Side-chain substitutions in a nanobody designed against KaiA

The starting design was a 125-residue nanobody modelled against KaiA, a cyanobacterial circadian clock protein, here from Hyellaceae. All structures were computed, and every statement about binding is a prediction drawn from a modelled interface, not a measurement. Residues are numbered sequentially along each chain, without an antibody numbering scheme.

Target sequence: MPEFVPEDRANREKFKQNRLNSKLKERLGYSGIYSQRNYQQFFEQLSSLEQEKLLQEFKIAYYQIITDYFNDENLINEQIDRFVETAFFVNLPVDKVVKIHMELVDDLSRKLKLEGIQPDFLSDYRLALIDVIAHLGEMYRSVVKETCLISNLAS

Starting nanobody sequence: QVQLVESGGGSVQAGGSLRLSCAASGNTDSISVMGWFRQGPGKEREGVASIKISDGKTYYTDSVKGRFTISQDNAKNTIYLQMNSLKPEDTAMYFCAGNPQDAPPTNFETLYNYWGRGTQVTVSS

Co-folded model of the target and the binder:
């Protein structure tokens, strides 16, 4: 995994302001709803071994989001979109995303303390969690809307 | 069923180039994403590059960006990996993989259902 090198405070504050001014990308994946996700690849349908491996793959991808979050807005948008689209396709429980974030921040906090660095700036990375969950929530909200429409037409 | 067959591996000096091919046969209409993975000596298998067949969108792991290019020839049901500026750390067994899900390109190994047997690439210093 790449070494974590935090941006300085001034750059993080500038990024936060730029993020507030930027627009969210147009949502992807609504055509995928009509093409059906593969139920056999849903997280809870996988074996315990497969679930563990998939969670490690999400953890690695999320770590990259954390390390790059304040560097390049276009790069981070692409990374978040890819993470969220994959999580949506496997129907990943949202609490797993929160757990991944908390475990990574805790691990980073311990490593920074051993190096004599105060880790309080890690709270700024909660913005990354909000970004991921908000995008994932919008994808799931759209599925609920489509499911309700289809059910009404079939009845 | 889908079968994936890699070719083009071999030995090359550092700084050299190789082009890998992966030909798909069988029910190829069921493949939405294809990718290359590699496993070096004593290492876990890792994703290298992937491509979405319908629109050509690609994804590369950071260590190969600018050096490797994934491409497709849909008339031949084949993808390629052009590997330039090869380094000894690129030495690995390279696997072709296929994912039937209509999804963006991914290097998540767990999401690929179809796998080739691999082709060896060896880069000497």
């Amino acid at each position: 995994m790449p070494e974590f090198v935090p941006e300085d405070r001034a750059n993080r504050e500038k990024f936060k302001q730029n993020r507030l001014n930027s627009k969210l990308k147009e949502r992807l994946g609504y055509s995928g709803i009509y093409s059906q996700r593969n139920y056999q690849q849903f997280f809870e349908q996988l074996s315990s071994l497969e679930q563990e491996k998939l969670l490690q793959e999400f953890k690695i991808a999320y770590y990259q989001i954390i390390t790059d979050y304040f560097n390049d807005e276009n790069l981070i948008n692409e990374q978040i979109d890819r993470f969220v689209e994959t999580a949506f396709f496997v129907n990943l429980p949202v609490d797993k995303v929160v757990k991944i974030h908390m475990e990574l921040v805790d691990d980073l906090s311990r490593k920074l303390k051993l190096e004599g660095i105060q880790p309080d700036f890690l709270s700024d990375y909660r913005l990354a969690l909000i970004d991921v969950i908000a995008h994932l929530g919008e994808m799931y909200r759209s599925v609920v809307k489509e499911t309700c429409l289809i059910s009404n037409l079939a009845s | 069923q889908v079968q994936l067959v890699e070719s083009g591996g071999g030995s090359v000096q550092a700084g050299g180039s190789l082009r890998l091919s992966c030909a798909a046969s069988g029910n190829t209409d069921s493949i939405s994403v294809m990718g290359w993975f590699r496993q070096g000596p004593g290492k876990e298998r890792e994703g290298v590059a992937s491509i979405k067949i319908s629109d050509g969108k690609t994804y590369y792991t950071d260590s190969v960006k600018g050096r490797f290019t994934i491409s497709q020839d849909n008339a031949k049901n084949t993808i390629y990996l052009q590997m330039n500026s090869l380094k000894p750390e690129d030495t690995a067994m390279y696997f072709c993989a296929g994912n039937p899900q209509d999804a963006p390109p991914t290097n998540f190994e767990t999401l690929y259902n179809y796998w080739g047997r691999g082709t060896q690439v060896t880069v000497s210093s």

The nanobody sat on a mostly helical surface of KaiA, which it reached chiefly through its CDR3 loop. In that loop, Q101 lay against target N38 and Q41, A103 against target F89, and P104 against target E85 and F89. Binder F108 nestled among target L54, E57, F58, A61 and T86. Binder E109 formed a salt bridge with target K53, while binder T110 and L111 touched target L54 and V90, respectively. Target E57 made hydrogen bonds with binder E109 and T110. From CDR2, Y59 rested on target R82. Each mutant was made from, and compared with, the best design so far, called the current lead.

The first mutant carried A103F in CDR3 and was predicted to strengthen binding. Both the alanine and the phenylalanine touched target F89, but an aromatic ring offers much more nonpolar surface than a methyl group and probably covered its neighbor more fully. Although binder L111 lost its contact with target V90, this mutant became the current lead.

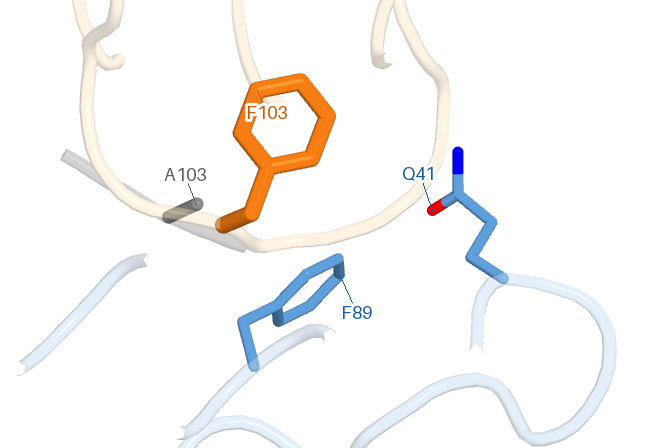
A103F near target Q41 and F89, with the old side chain in gray, the new one in orange and target residues in blue. Only one of the repeated predictions is pictured each time, with dashes for its possible hydrogen bonds; the text counts only contacts that most of the models share.

Q101N, in the same loop, left predicted binding essentially unchanged. In the current lead the glutamine rested against target N38. The shorter asparagine kept that contact, hydrogen-bonded to target N38 and Q41, and touched target F89. New hydrogen bonds need not bring a net gain, since polar groups give up bonds to water in forming them. The substitution was not kept.

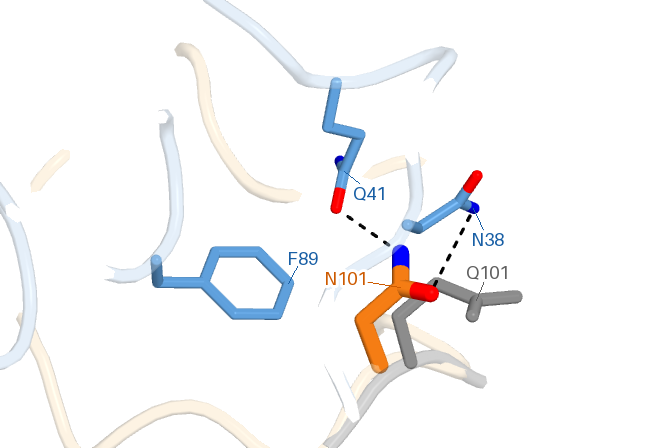
Q101N with target N38, Q41 and F89.

The CDR3 substitution F108K was predicted to weaken binding greatly, and the mutant could not be placed reliably on the target. The phenylalanine had occupied the largely nonpolar patch around target L54, F58 and A61. Lysine is narrow, flexible and charged, so it presumably made a poor replacement for the ring, even with target E57 nearby.

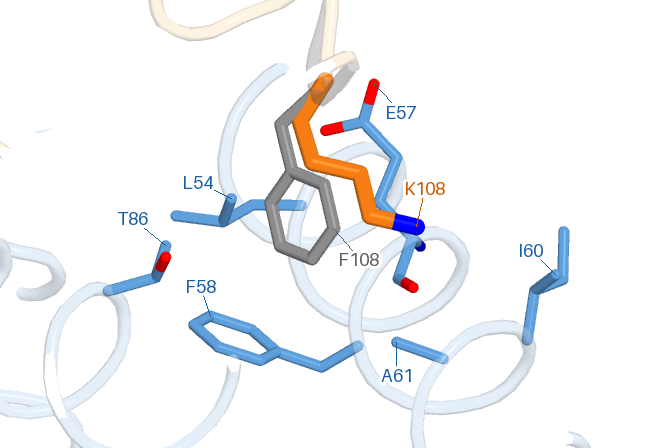
F108K laid onto the earlier design's pose, with target L54, E57, F58, I60, A61 and T86.

With T110L, two positions along, predicted binding weakened sharply and the binding mode became uncertain. Threonine had touched target L54 and made both backbone and side-chain hydrogen bonds with target E57. Leucine is bulkier and has no hydroxyl, so crowding, the loss of a polar partner for the glutamate, or both may have been responsible.

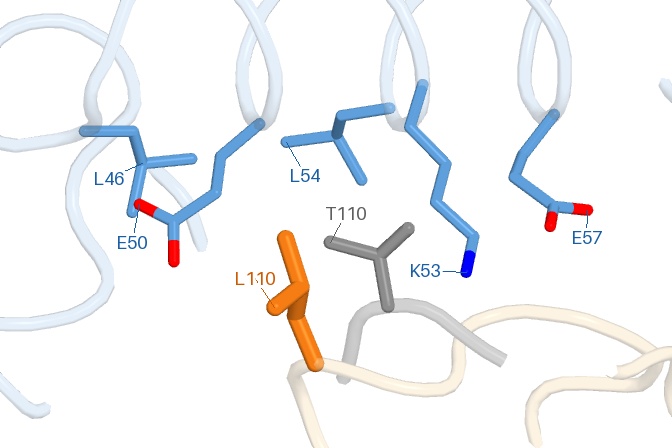
T110L with target L46, E50, K53, L54 and E57.

F108H was predicted to weaken binding by a wide margin, leaving no dependable model of the complex. Histidine retains a flat aromatic ring, but one smaller and more polar than that of phenylalanine. Aromatic character alone was apparently insufficient beside target L54, F58 and A61.

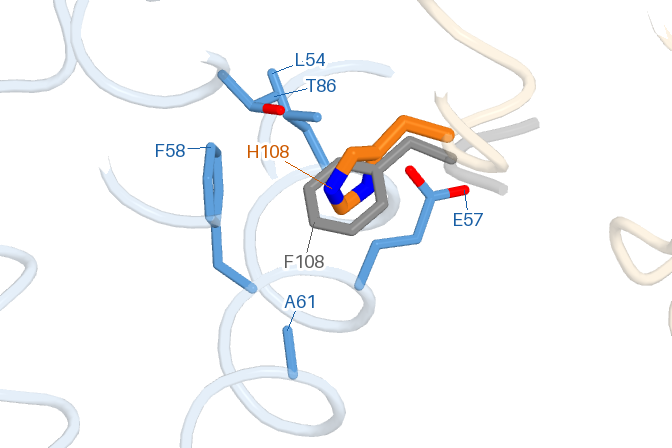
F108H with target L54, E57, F58, A61 and T86.

A mutant combining F108L and N113D, both in CDR3, was predicted to bind much more weakly, and its position on KaiA was unresolved. Leucine preserved the hydrophobic character of binder position 108 but not its broad, flat shape. Binder N113 had only grazed target Q41, and aspartate introduced a negative charge there. The lost ring was the likelier cause, given the earlier mutants, but the two effects could not be separated.

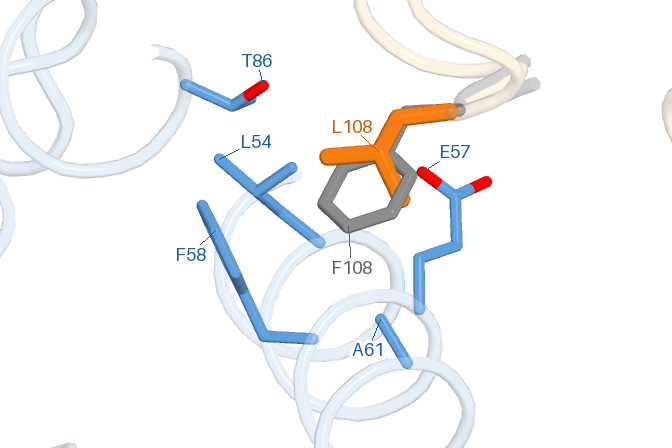
F108L with target L54, E57, F58, A61 and T86.

Pairing T58I in CDR2 with D102N in CDR3 made no appreciable difference to predicted binding. Neither threonine nor isoleucine at binder position 58 held a lasting contact with KaiA. The aspartate at 102 had brushed target F89, and the asparagine brushed target S35 and Q36 as well. Elsewhere, binder K65 gained a salt bridge with target E78, binder F103 reached target V90, and binder T110 reached target K53. These additions brought no evident benefit, and the current lead stayed as it was.

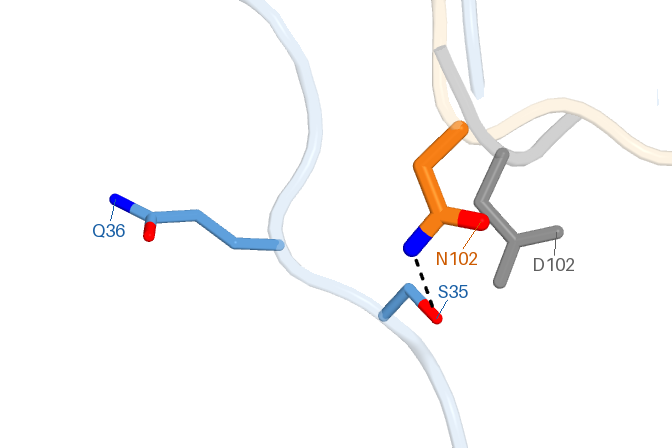
D102N with target S35 and Q36.

For F108G, the prediction was a severe weakening of binding, with no trustworthy placement of the nanobody. Glycine removed the whole side chain that had lain among target L54, E57, F58, A61 and T86. It probably left that patch uncovered and may also have made the loop more flexible.

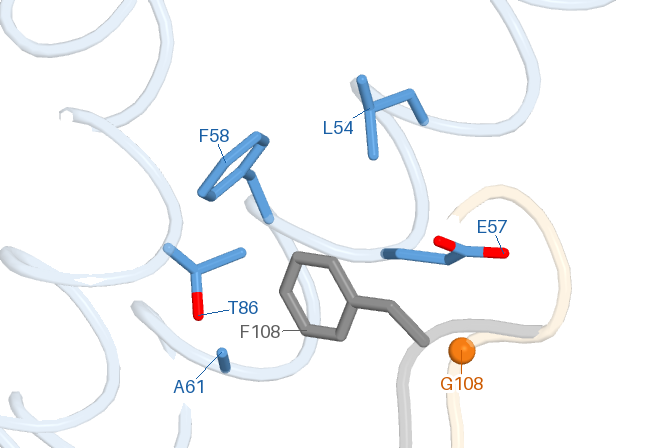
F108G with target L54, E57, F58, A61 and T86.

F108V was also predicted to weaken binding greatly, and again no convincing complex emerged. Valine is nonpolar, but it is short and branches close to the backbone, so it was unlikely to span the surface from target L54 to T86. Taken together, the substitutions at binder position 108 suggested a need for size, flatness and hydrophobicity at once.

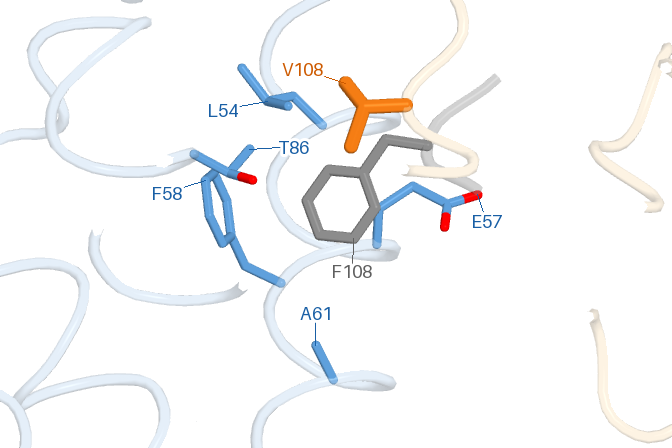
F108V with target L54, E57, F58, A61 and T86.

Q101R was predicted to weaken binding. The arginine kept the glutamine's contact with target N38 and added one with target F89, so lost contacts did not explain the result. Since asparagine had been tolerated here, a neutral amide may have suited the site better than a long, charged side chain that found no acidic partner. Q101 was retained.

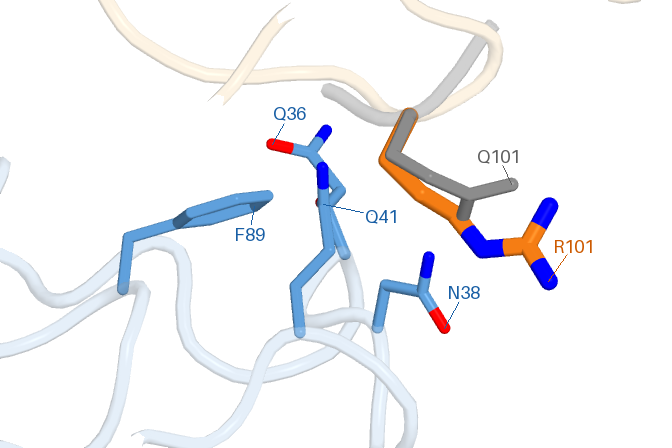
Q101R with target Q36, N38, Q41 and F89.

The mutant carrying N99I, near the start of CDR3, was predicted to bind more strongly. Like the asparagine, the isoleucine made only glancing contact with target Q41, and the differences appeared elsewhere. Binder Q101 gained a hydrogen bond to target Q41 and binder F103 settled against target Q41 and T86, although binder E109 lost its salt bridge with target K53. The isoleucine may therefore have acted indirectly, by adjusting how the loop sat. This mutant, with A103F and N99I, became the current lead.

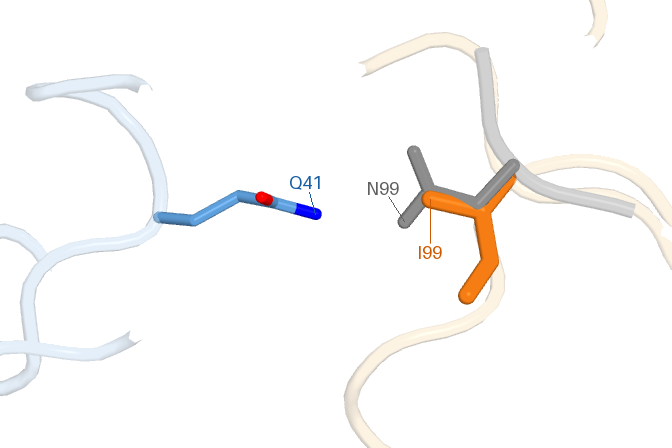
N99I with target Q41.

A large loss of predicted binding followed the CDR3 substitution P104S, and the nanobody no longer had a well-defined position. The proline had lain against target E85 and F89, and its ring also restricted the backbone next to binder F103. The small, polar serine probably sacrificed both nonpolar contact and loop rigidity.

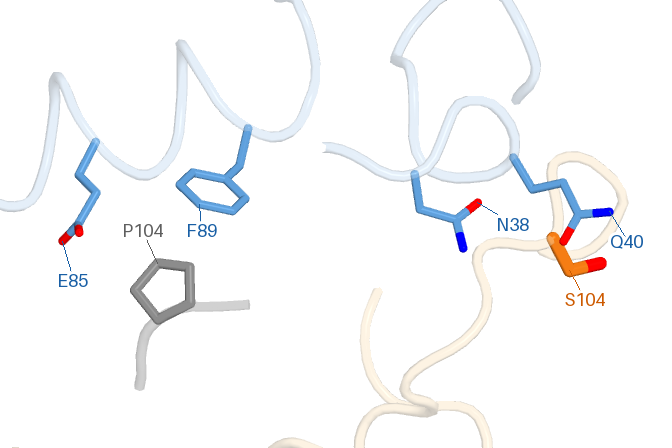
P104S laid onto the earlier design's pose, with target N38, Q40, E85 and F89.

I99V, which shortened the new isoleucine by one carbon, was predicted to weaken binding. Valine still skimmed target Q41, but binder Q101 lost both its hydrogen bond and its close contact with that residue. This supported the inference that position 99 acted through its neighbors, with isoleucine holding the loop in a way that neither valine nor asparagine did. I99 stayed.

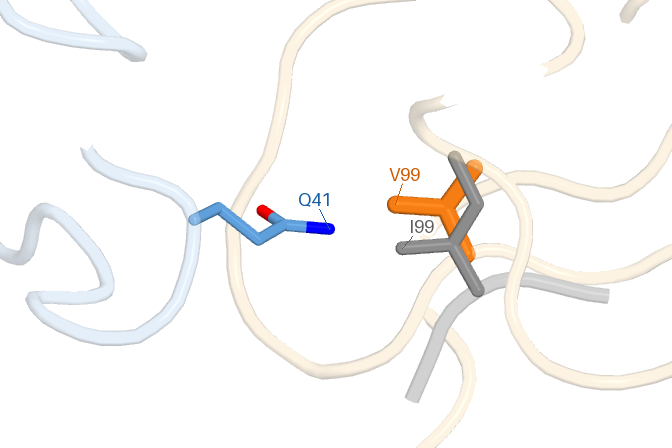
I99V with target Q41.

In CDR2, Y59Q was predicted to weaken binding drastically, and the model gave no credible arrangement of the two proteins. The tyrosine had rested on target R82. An aromatic ring can lie along an arginine side chain and interact with its positive charge, which glutamine probably could not reproduce.

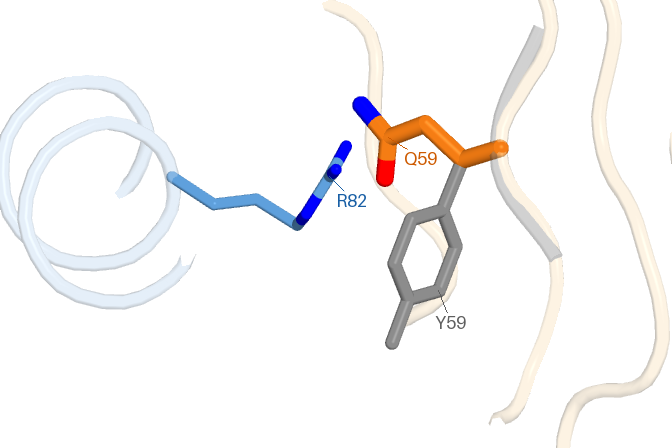
Y59Q laid onto the earlier design's pose, with target R82.

Together, K57R in CDR2 and L111M in CDR3 were predicted to strengthen binding. Binder K57 had made no persistent contact, whereas the arginine, with its longer reach and broader charged group, formed a salt bridge with target E85. At binder position 111, the leucine of the current lead touched target L54 and V90, while the more flexible methionine touched target Q41 and V90. The salt bridge between binder E109 and target K53 also returned. Neither substitution was tested alone, so the gain belonged to the pair, and both were carried into the current lead.

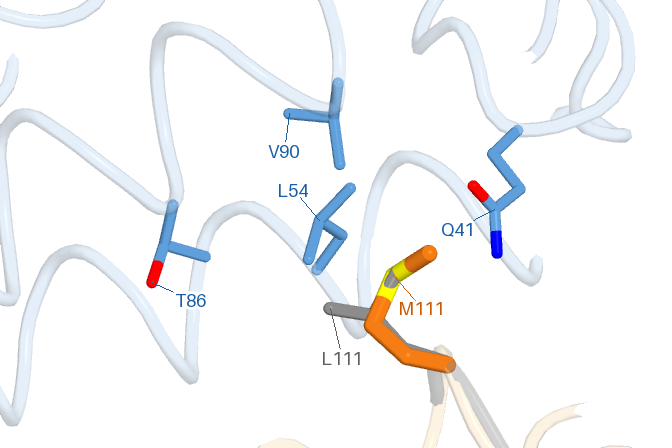
L111M with target Q41, L54, T86 and V90.

The adjacent CDR3 substitutions E109R and T110V were predicted to weaken binding markedly. The arginine kept the backbone hydrogen bond to target E57, but it replaced the salt bridge to target K53 with a close approach of two positive charges. The valine still touched target L54 but lost the threonine's hydrogen bonds to target E57. Either change could have been costly, and their shares were unknown. Because valine is about the size of threonine, the result was consistent with a role for the hydroxyl, as T110L had suggested.

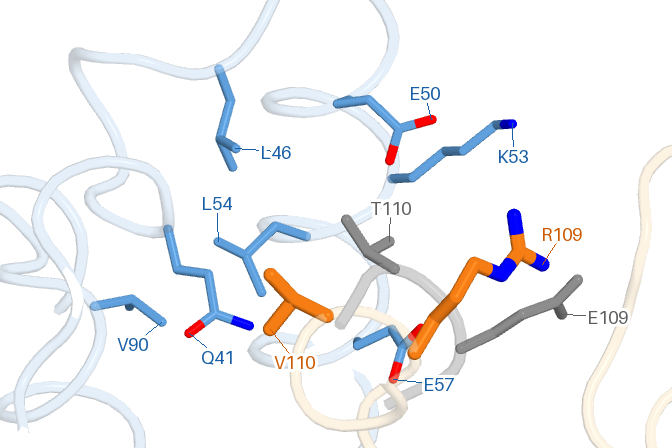
T110V and E109R with target Q41, L46, E50, K53, L54, E57 and V90.

With F103R in CDR3, binding was predicted to become far weaker. The phenylalanine had fitted against target Q41, T86, F89 and V90, whereas the arginine made only faint contact with the first three. Binder M111 also shifted from target Q41 to L54. A flexible, charged side chain seemed a poor match for this uncharged, partly hydrophobic surface, and the substitution was discarded.

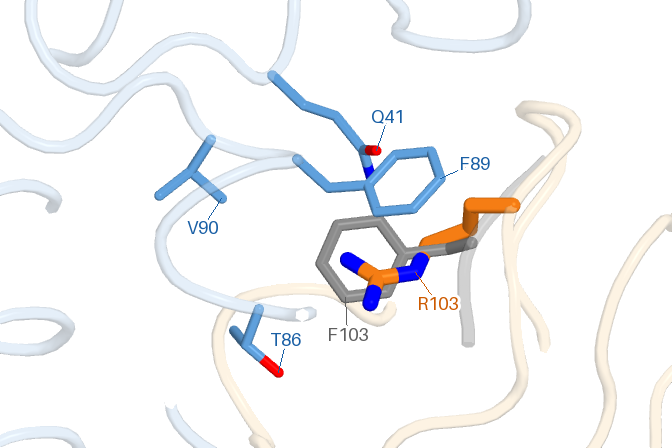
F103R with target Q41, T86, F89 and V90.

The best design overall thus carried K57R, N99I, A103F and L111M. It was predicted to bind much more strongly than the starting nanobody, and its interface was modelled with confidence.

Final nanobody sequence: QVQLVESGGGSVQAGGSLRLSCAASGNTDSISVMGWFRQGPGKEREGVASIKISDGRTYYTDSVKGRFTISQDNAKNTIYLQMNSLKPEDTAMYFCAGIPQDFPPTNFETMYNYWGRGTQVTVSS

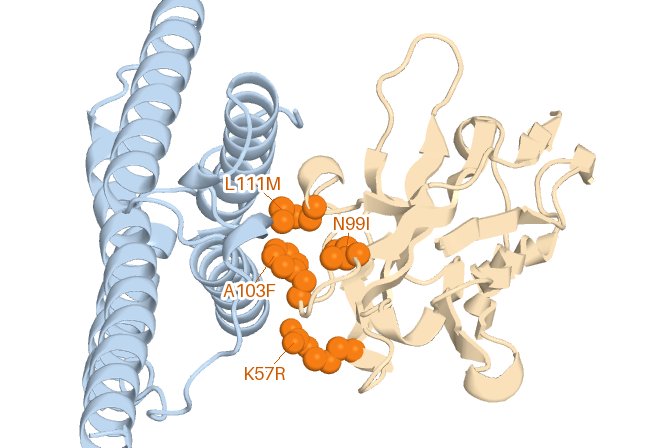
The whole final complex, with the target in pale blue, the binder in pale orange and the side chains that differ from the start as orange spheres.

For this surface of KaiA, the predictions favored aromatic side chains at three binder positions: phenylalanine at 108 against target L54, F58 and A61, phenylalanine at 103 against target F89 and its neighbors, and tyrosine at 59 against target R82. They favored proline at 104 beside target E85 and F89, threonine at 110 to hydrogen-bond with target E57, and a neutral amide at 101 near target N38 and Q41. Isoleucine was preferred at 99, apparently to support the loop. Evidence from paired substitutions alone favored glutamate at 109 opposite target K53, arginine at 57 opposite target E85, and methionine at 111 near target V90. The predictions argued against smaller or more polar replacements for binder F108 or Y59, against giving up P104 or the hydroxyl of T110, and against positive charge at binder positions 101, 103, 108 and probably 109.